# Side-chain swaps in a minibinder against ribosomal protein bS6

The target was small ribosomal subunit protein bS6 from Actinomycetota.

Target sequence: MMIGYEILLMLDPELPDDRQEEIVARVREGIEGSGGSWGAHDVWGRRRLAYEIDHKAEGVYHLLTFDAEPEALAEVSRVLKITDGVMRHLAVKRTEATGPARPLETRVEHRQDSEDQATPVG

Starting minibinder: SDIAEEFLRQIRDWMPDEEMYEEAKAALEEAMRELEEEGDGEDDYEAYSVLKRAFLRRFREYMKRKDEED

Folding the sequences together gives this model.
């Protein structure tokens, strides 16, 4: 089952752009190689940090969006954890899979076990 | 909301400033209300998933807002 995920990456600001792109490309390869579907790569850029991480006062944020099976996400996360230059990563599950979105916007919330039994007269 | 407080502590070093911390706190409190509305069917792992989603949504909005301000 494919599930929508996002990964927020914080990369070492000293990494060259090519290395940053290689890290992202490796994630994409892992997702697509496992039968997943790549979505988007948003670069939010370099930001100061309120607290240092690994003796760095800044980080470079990337947001990766894709659909994958949970096992593929777990492997990508494992690889990111041991990848030089990745200061932090956070994997976030979206509520729906990539396929046709569940119609959460349907207005038909007609629950048969509702309490409407309290106001009947016919 | 013990889970929300623990999550805030775990992500504190991601925060660029105090403003984002307050926004994250508000977003997590809203997410906890939603979990309570769904009843006790959610375990801690699923609760963390909901909290992470709420955090990332607010974090994304904050980053975009900061780019527009300066």
């Amino acid at each position: 089952m494919m599930i929508g995920y996002e990964i927020l990456l914080m990369l070492d600001p000293e990494l060259p752009d090519d290395r940053q792109e290689e890290i992202v490309a490796r994630v994409r390869e892992g997702i697509e190689g496992s039968g997943g579907s790549w979505g988007a790569h948003d670069v939010w850029g370099r930001r100061r940090l309120a607290y240092e991480i690994d003796h760095k006062a800044e980080g470079v944020y990337h947001l990766l969006t894709f659909d994958a099976e949970p096992e593929a996400l777990a492997e990508v996360s494992r690889v990111l954890k041991i990848t030089d230059g990745v200061m932090r990563h956070l994997a976030v599950k979206r509520t729906e899979a990539t396929g046709p979105a569940r119609p959460l916007e349907t207005r038909v919330e007609h629950r048969q076990d509702s309490e409407d039994q309290a106001t009947p007269v016919g | 909301s013990d889970i929300a407080e623990e999550f805030l502590r775990q992500i504190r070093d991601w925060m660029p400033d105090e403003e984002m911390y307050e926004e994250a706190k508000a977003a997590l409190e809203e997410a906890m209300r939603e979990l309570e509305e769904e009843g006790d069917g959610e375990d801690d792992y699923e609760a963390y998933s909901v909290l992470k989603r709420a955090f990332l949504r607010r974090f994304r909005e904050y980053m975009k807002r900061k780019d527009e301000e300066d």

All structures and binding effects described here were predicted by computer, and none was measured.

## 1. Arg60Asn

With Arg60Asn, the variant scored below the starting design. In the binder's third helix, Arg60 had formed a salt bridge with target Glu6 and lain against target Trp44. The variant could not be placed reliably, so its contacts were unknown. A short, neutral asparagine probably lacked both the reach and the charge for that role.

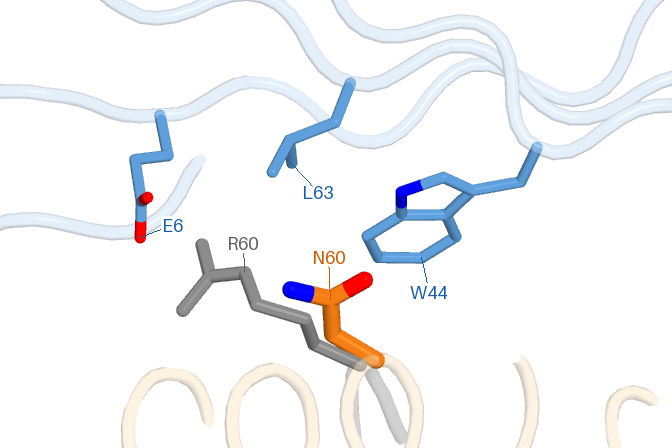
Arg60Asn overlaid on the earlier pose, with the old side chain gray, the new one orange, and target Glu6, Trp44 and Leu63 blue. The close-ups each come from a single predicted structure, whose polar contacts are dashed; the description keeps to bonds found in a majority of the models.

## 2. Trp14Gln

Predicted affinity decreased sharply with Trp14Gln. Trp14, in the binder's first helix, had nestled against target Leu8, Met10, Tyr61, Arg88, His89 and Leu90, with a backbone hydrogen bond to Tyr61. No trustworthy pose emerged for the variant. A polar amide was likely a poor substitute for an aromatic ring on this largely hydrophobic patch.

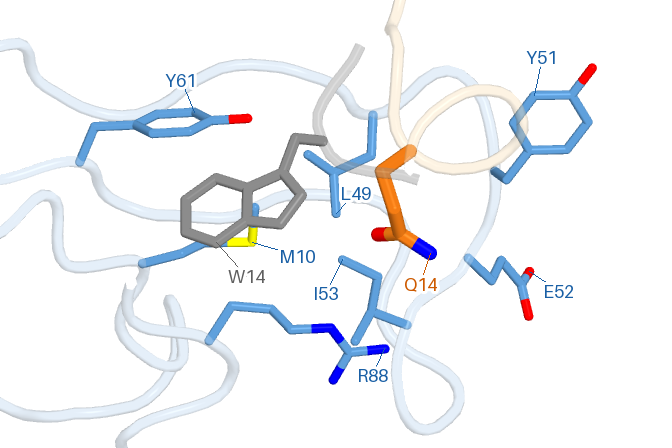
Trp14Gln overlaid on the earlier pose, near target Met10, Tyr51, Tyr61 and Arg88.

## 3. Arg12Tyr

Arg12Tyr left predicted affinity essentially unchanged. Arg12, in the binder's first helix, had rested on target Tyr51 and hydrogen-bonded to it, whereas tyrosine made no consistent contact. Those interactions appeared dispensable in this background. The starting design remained the incumbent.

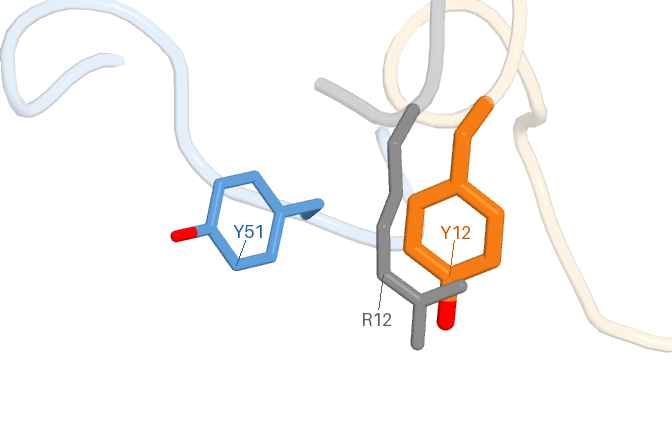
Arg12Tyr beside target Tyr51.

## 4. Trp14Phe + Ser49Gln

The variant carrying Trp14Phe + Ser49Gln was predicted to bind more tightly and became the incumbent. The binder's Phe14 kept the backbone hydrogen bond to target Tyr61 and the packing against Leu8, Met10, Arg88, His89 and Leu90, though it no longer packed on Tyr61. In the binder's third helix, Ser49 had only grazed target Lys93, while the longer glutamine hydrogen-bonded to that residue's backbone.

Elsewhere, binder Asp13 gained packing on target Arg88 and binder Arg53 on target Lys93, while binder Leu56 lost touch with target Trp44. The smaller ring evidently still suited its patch, but neither swap could be credited alone.

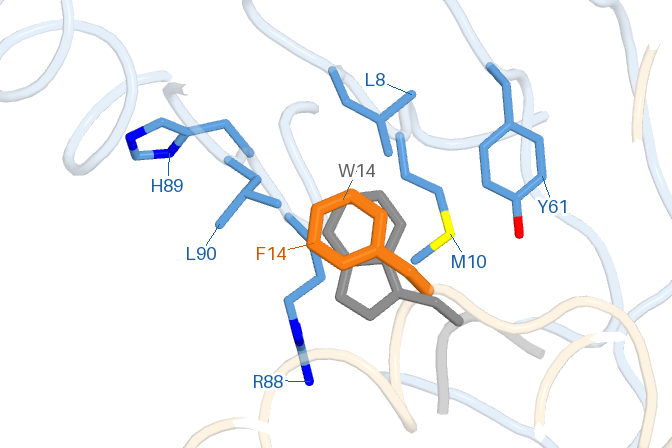
Trp14Phe among target Leu8, Met10, Tyr61, Arg88, His89 and Leu90.

## 5. Tyr62Leu

Tyr62Leu had a positive predicted effect and was carried forward. Neither side chain at this position in the binder's third helix made lasting contact with the target. The variant did regain a backbone-to-backbone hydrogen bond between binder Met15 and target Ala50, also seen in the starting design. Leucine favors helices and may have helped through the binder's own fold, though the contacts did not establish this.

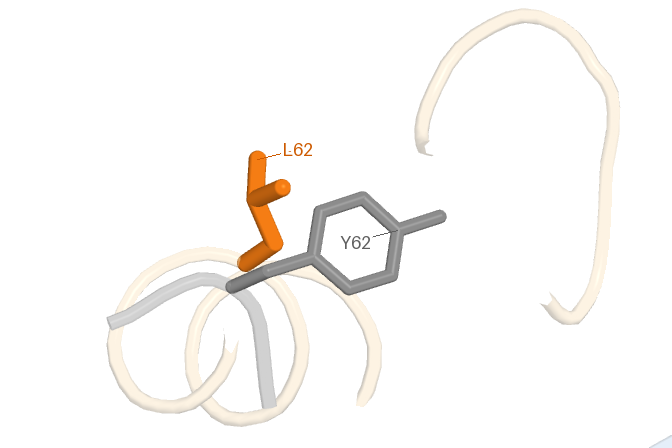
Tyr62Leu, with no target residue near enough to be shown.

## 6. Met63Val

Met63Val scored far below the incumbent. From the binder's third helix, Met63 had stretched across target Trp44, Arg47 and Tyr61, but valine touched only Trp44. Both side chains are nonpolar, so the loss pointed to shape: short, branched valine apparently could not cover the surface that flexible methionine had.

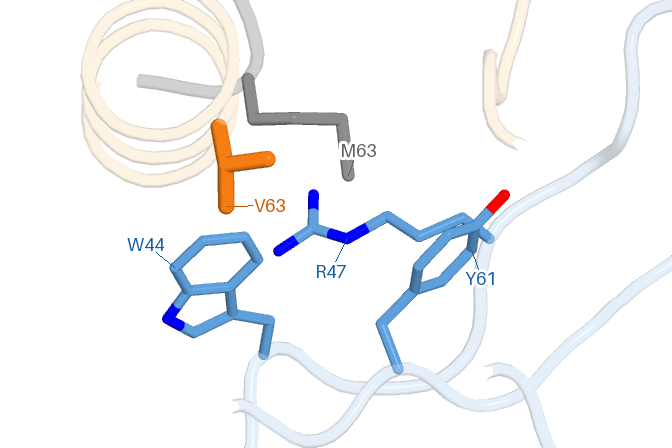
Met63Val against target Trp44, Arg47 and Tyr61.

## 7. Ala47Thr

Predicted affinity increased with Ala47Thr, and this variant took over as the incumbent. Position 47, in the binder's third helix, had no stable target contact before or after. At a distance from the swap, target Tyr51 changed its hydrogen-bond partner from binder Asp13 to binder Glu18. Any benefit seemed indirect, and the contacts did not show how threonine produced it.

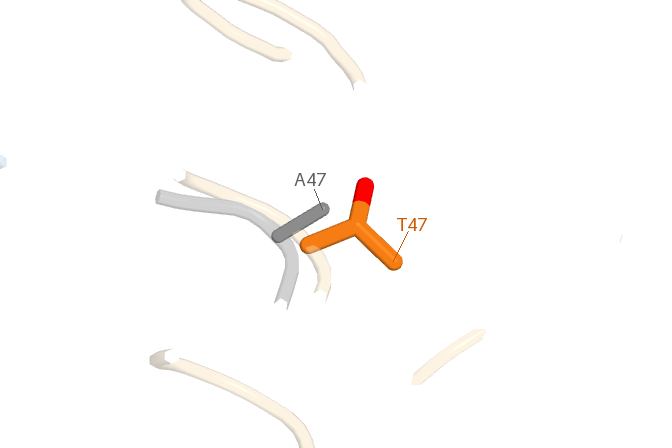
Ala47Thr with the old binder overlaid on the new pose and no target residue within drawing range.

## 8. Lys52Phe

The predicted effect of Lys52Phe was strongly negative. Lys52, in the binder's third helix, had lain along target Leu90 and Val92 and hydrogen-bonded to the backbone of Ala91. The variant's pose was too uncertain to interpret. Lysine offers a slim hydrocarbon stem tipped with a hydrogen-bond donor, which plausibly suited this target strand better than a bulky ring with no donor.

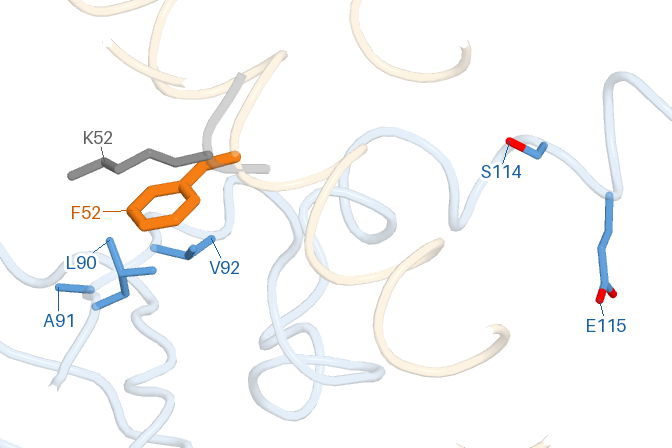
Lys52Phe near target Leu90, Ala91 and Val92.

## 9. Asp17Gly

Asp17Gly was predicted to bind much more weakly than the incumbent. Both aspartate and glycine, in the loop after the binder's first helix, merely brushed target Ala50. The pose moved, and binder Lys52 picked up a salt bridge with target Asp116 that did not rescue the variant. Glycine may have loosened a loop whose neighboring residues paired with the target's backbone.

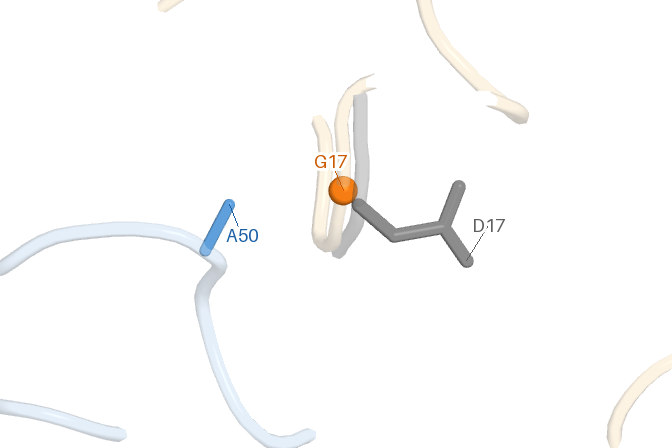
Asp17Gly next to target Ala50.

## 10. Pro16Val + Asp17Gly

Together, Pro16Val + Asp17Gly caused a large decrease in predicted affinity. In the same binder loop, Pro16 had packed against target Arg47 and made a backbone-to-backbone hydrogen bond with Ala50. Valine touched target Arg47 and Tyr61 but lacked that bond, while Gly17 skimmed target Arg48, Leu49 and Ala50 in an altered pose. Losing rigid proline could have relaxed the loop further. However, Asp17Gly had already been very costly alone, so the valine's share was unclear.

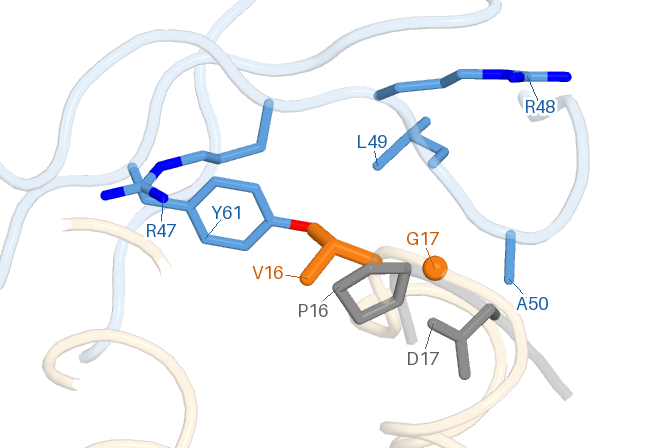
Pro16Val + Asp17Gly alongside target Arg47, Arg48, Leu49, Ala50 and Tyr61.

## 11. Gln49Val

Gln49Val scored about level with the incumbent and was not kept. By this stage, Gln49 in the binder's third helix was making only glancing contact with target Lys93, and valine made no persistent contact. The pose changed, and binder Arg53 lost its packing against target Val92, Lys93 and Arg94. Neither the glutamine nor that packing seemed essential in this background.

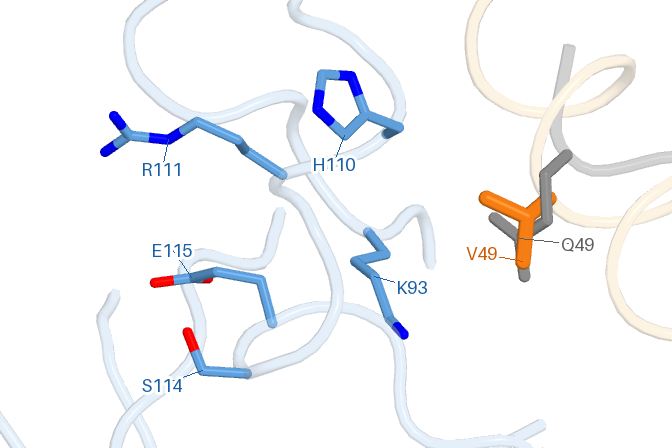
Gln49Val near target Lys93, His110, Arg111, Ser114 and Glu115.

## 12. Tyr48Lys

With Tyr48Lys, the binder was predicted to bind far more weakly. Neither residue at this site in its third helix held a steady contact with the target, yet the pose was displaced. The aromatic ring may have supported the binder's own structure in a way charged lysine could not, but the interface contacts offered no explanation.

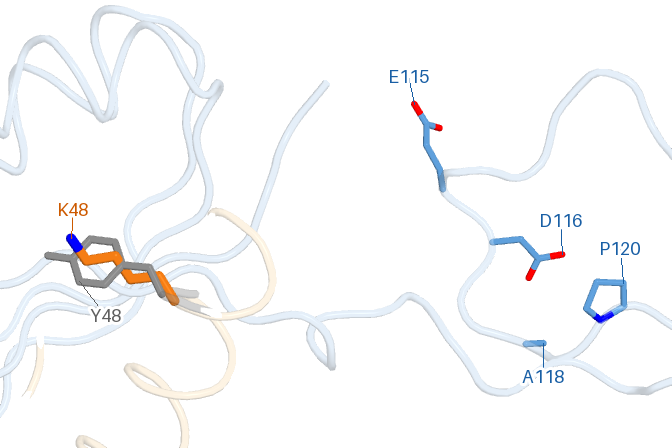
Tyr48Lys with target Glu115, Asp116, Ala118 and Pro120.

## 13. Glu18Lys + Val50Arg

Glu18Lys + Val50Arg had a large negative predicted effect. Glu18, in the binder's second helix, had hydrogen-bonded to target Tyr51, while lysine only leaned against it. Position 50, in the binder's third helix, had no regular target contact as either valine or arginine, and the overall pose moved. The lost hydrogen bond, the added positive charge or disturbed packing within the binder could each have contributed, and the two swaps were not tested separately.

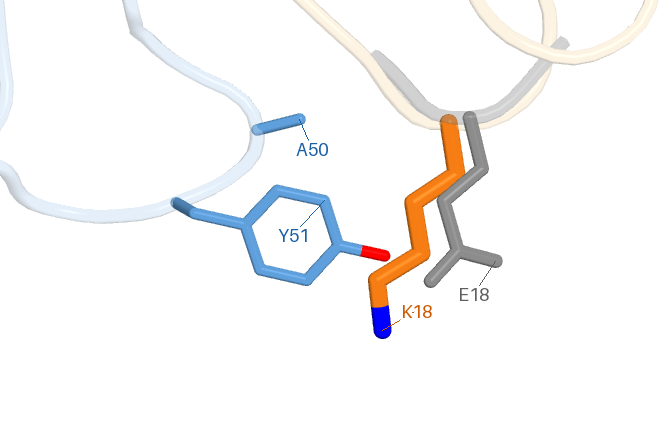
Glu18Lys beside target Ala50 and Tyr51.

## 14. Gly39Asp

Predicted affinity decreased with Gly39Asp. This binder loop position stayed clear of the target with either residue. Even so, the pose shifted, and target Tyr51 switched its hydrogen bond from binder Glu18 back to binder Asp13. Glycine permits backbone angles that are less favorable for other residues, so the loop may have depended on that freedom.

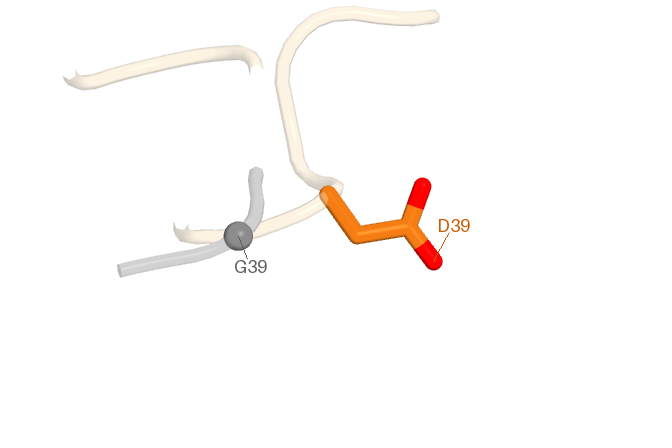
Gly39Asp, too far from the target for any of its residues to appear.

## 15. Arg12Tyr

Applied to the current incumbent, Arg12Tyr scored far below it. Both arginine and tyrosine packed against target Tyr51 from the binder's first helix, but the pose changed and binder Glu18 lost its hydrogen bond to Tyr51. The same swap had been neutral in the starting design, which lacked that bond. Its cost therefore seemed to depend on context, perhaps because the new ring disturbed an arrangement around Tyr51 that had arisen since.

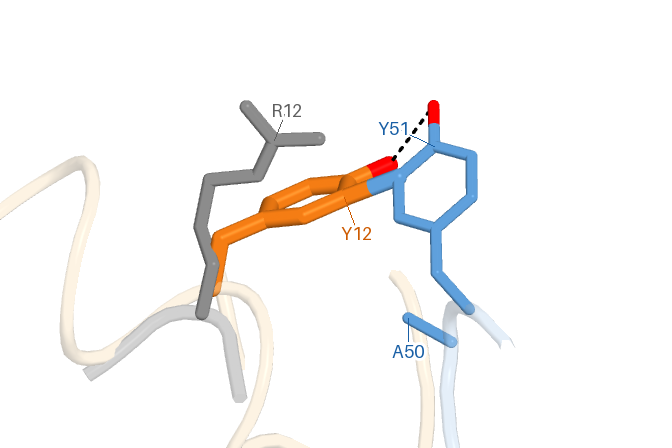
Arg12Tyr near target Ala50 and Tyr51.

## 16. Phe14Met

The Phe14Met variant was predicted to bind more weakly. In the binder's first helix, methionine retained packing on target Leu8, Arg88 and Leu90 and the backbone hydrogen bond to Tyr61, but gave up Met10 and His89. As the pose adjusted, binder Pro16 gained contact with target Tyr61. Meanwhile, binder Arg12 and Glu18 lost their hold on target Tyr51, and binder Met15 lost its backbone bond to target Ala50. A flexible nonpolar chain apparently filled this site less completely than a flat ring.

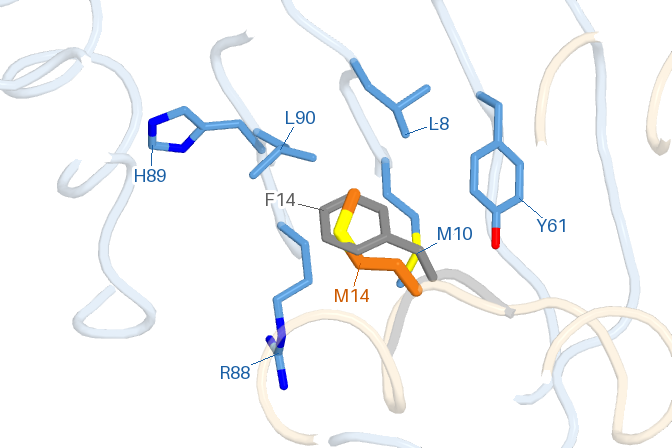
Phe14Met among target Leu8, Met10, Tyr61, Arg88, His89 and Leu90.

## 17. Glu6Ala

Glu6Ala made no appreciable difference to predicted affinity, and the incumbent stayed. Neither glutamate nor alanine at this position in the binder's first helix engaged the target consistently. Both are comfortable in helices, which may explain the tolerance.

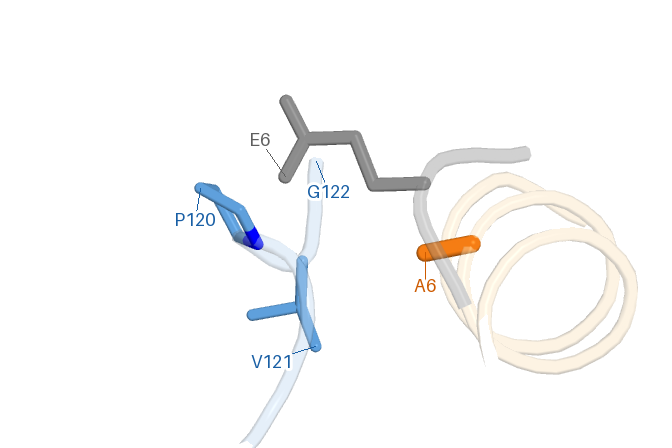
Glu6Ala with target Pro120, Val121 and Gly122.

## The final design

The best design came from variant 7 and carried Trp14Phe + Ser49Gln + Tyr62Leu + Ala47Thr. It scored far above the starting design, and its interface was predicted with confidence.

Final minibinder: SDIAEEFLRQIRDFMPDEEMYEEAKAALEEAMRELEEEGDGEDDYETYQVLKRAFLRRFRELMKRKDEED

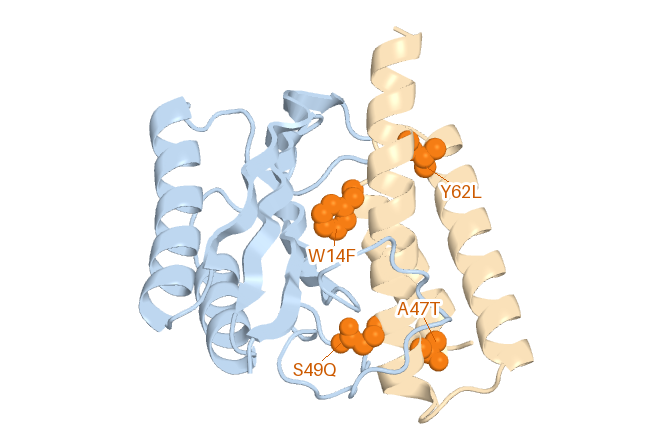
The final complex, with the target pale blue, the binder pale orange and the side chains that differ from the start shown as orange spheres.

## What this target wants from a binder

The predictions favored nonpolar coverage of the target's strands, anchored by an aromatic ring at binder position 14 against target Leu8, Met10, Arg88, His89 and Leu90. Phenylalanine and tryptophan both fitted there, while methionine did worse and glutamine much worse. Binder position 63 favored a long, flexible nonpolar side chain spanning target Trp44, Arg47 and Tyr61. Binder Phe7, Phe55, Leu56 and Phe59 completed the modelled hydrophobic face, although they were never swapped.

Around that face, the predictions favored long, positively charged side chains that could both pack and bond: binder Lys52 along target Leu90, Ala91 and Val92, and binder Arg60 at target Glu6 and Trp44. Binder Asp13 and Asp67 formed salt bridges with target Arg88 and Arg47, respectively, but their importance went untested. The preferred designs also paired the backbone of binder Met15 and Pro16 with target Ala50, and the best placed binder Arg12 and Glu18 against target Tyr51.

The predictions argued against shortening binder residues 60 or 63, putting a ring at 52, introducing glycine at 17, or using tyrosine at 12 in the improved background. Binder positions 6 and 49 tolerated the single swaps tried. Positions without steady target contacts still mattered: the predictions favored Thr47 and Leu62 in the binder, along with keeping its Gly39 and Tyr48.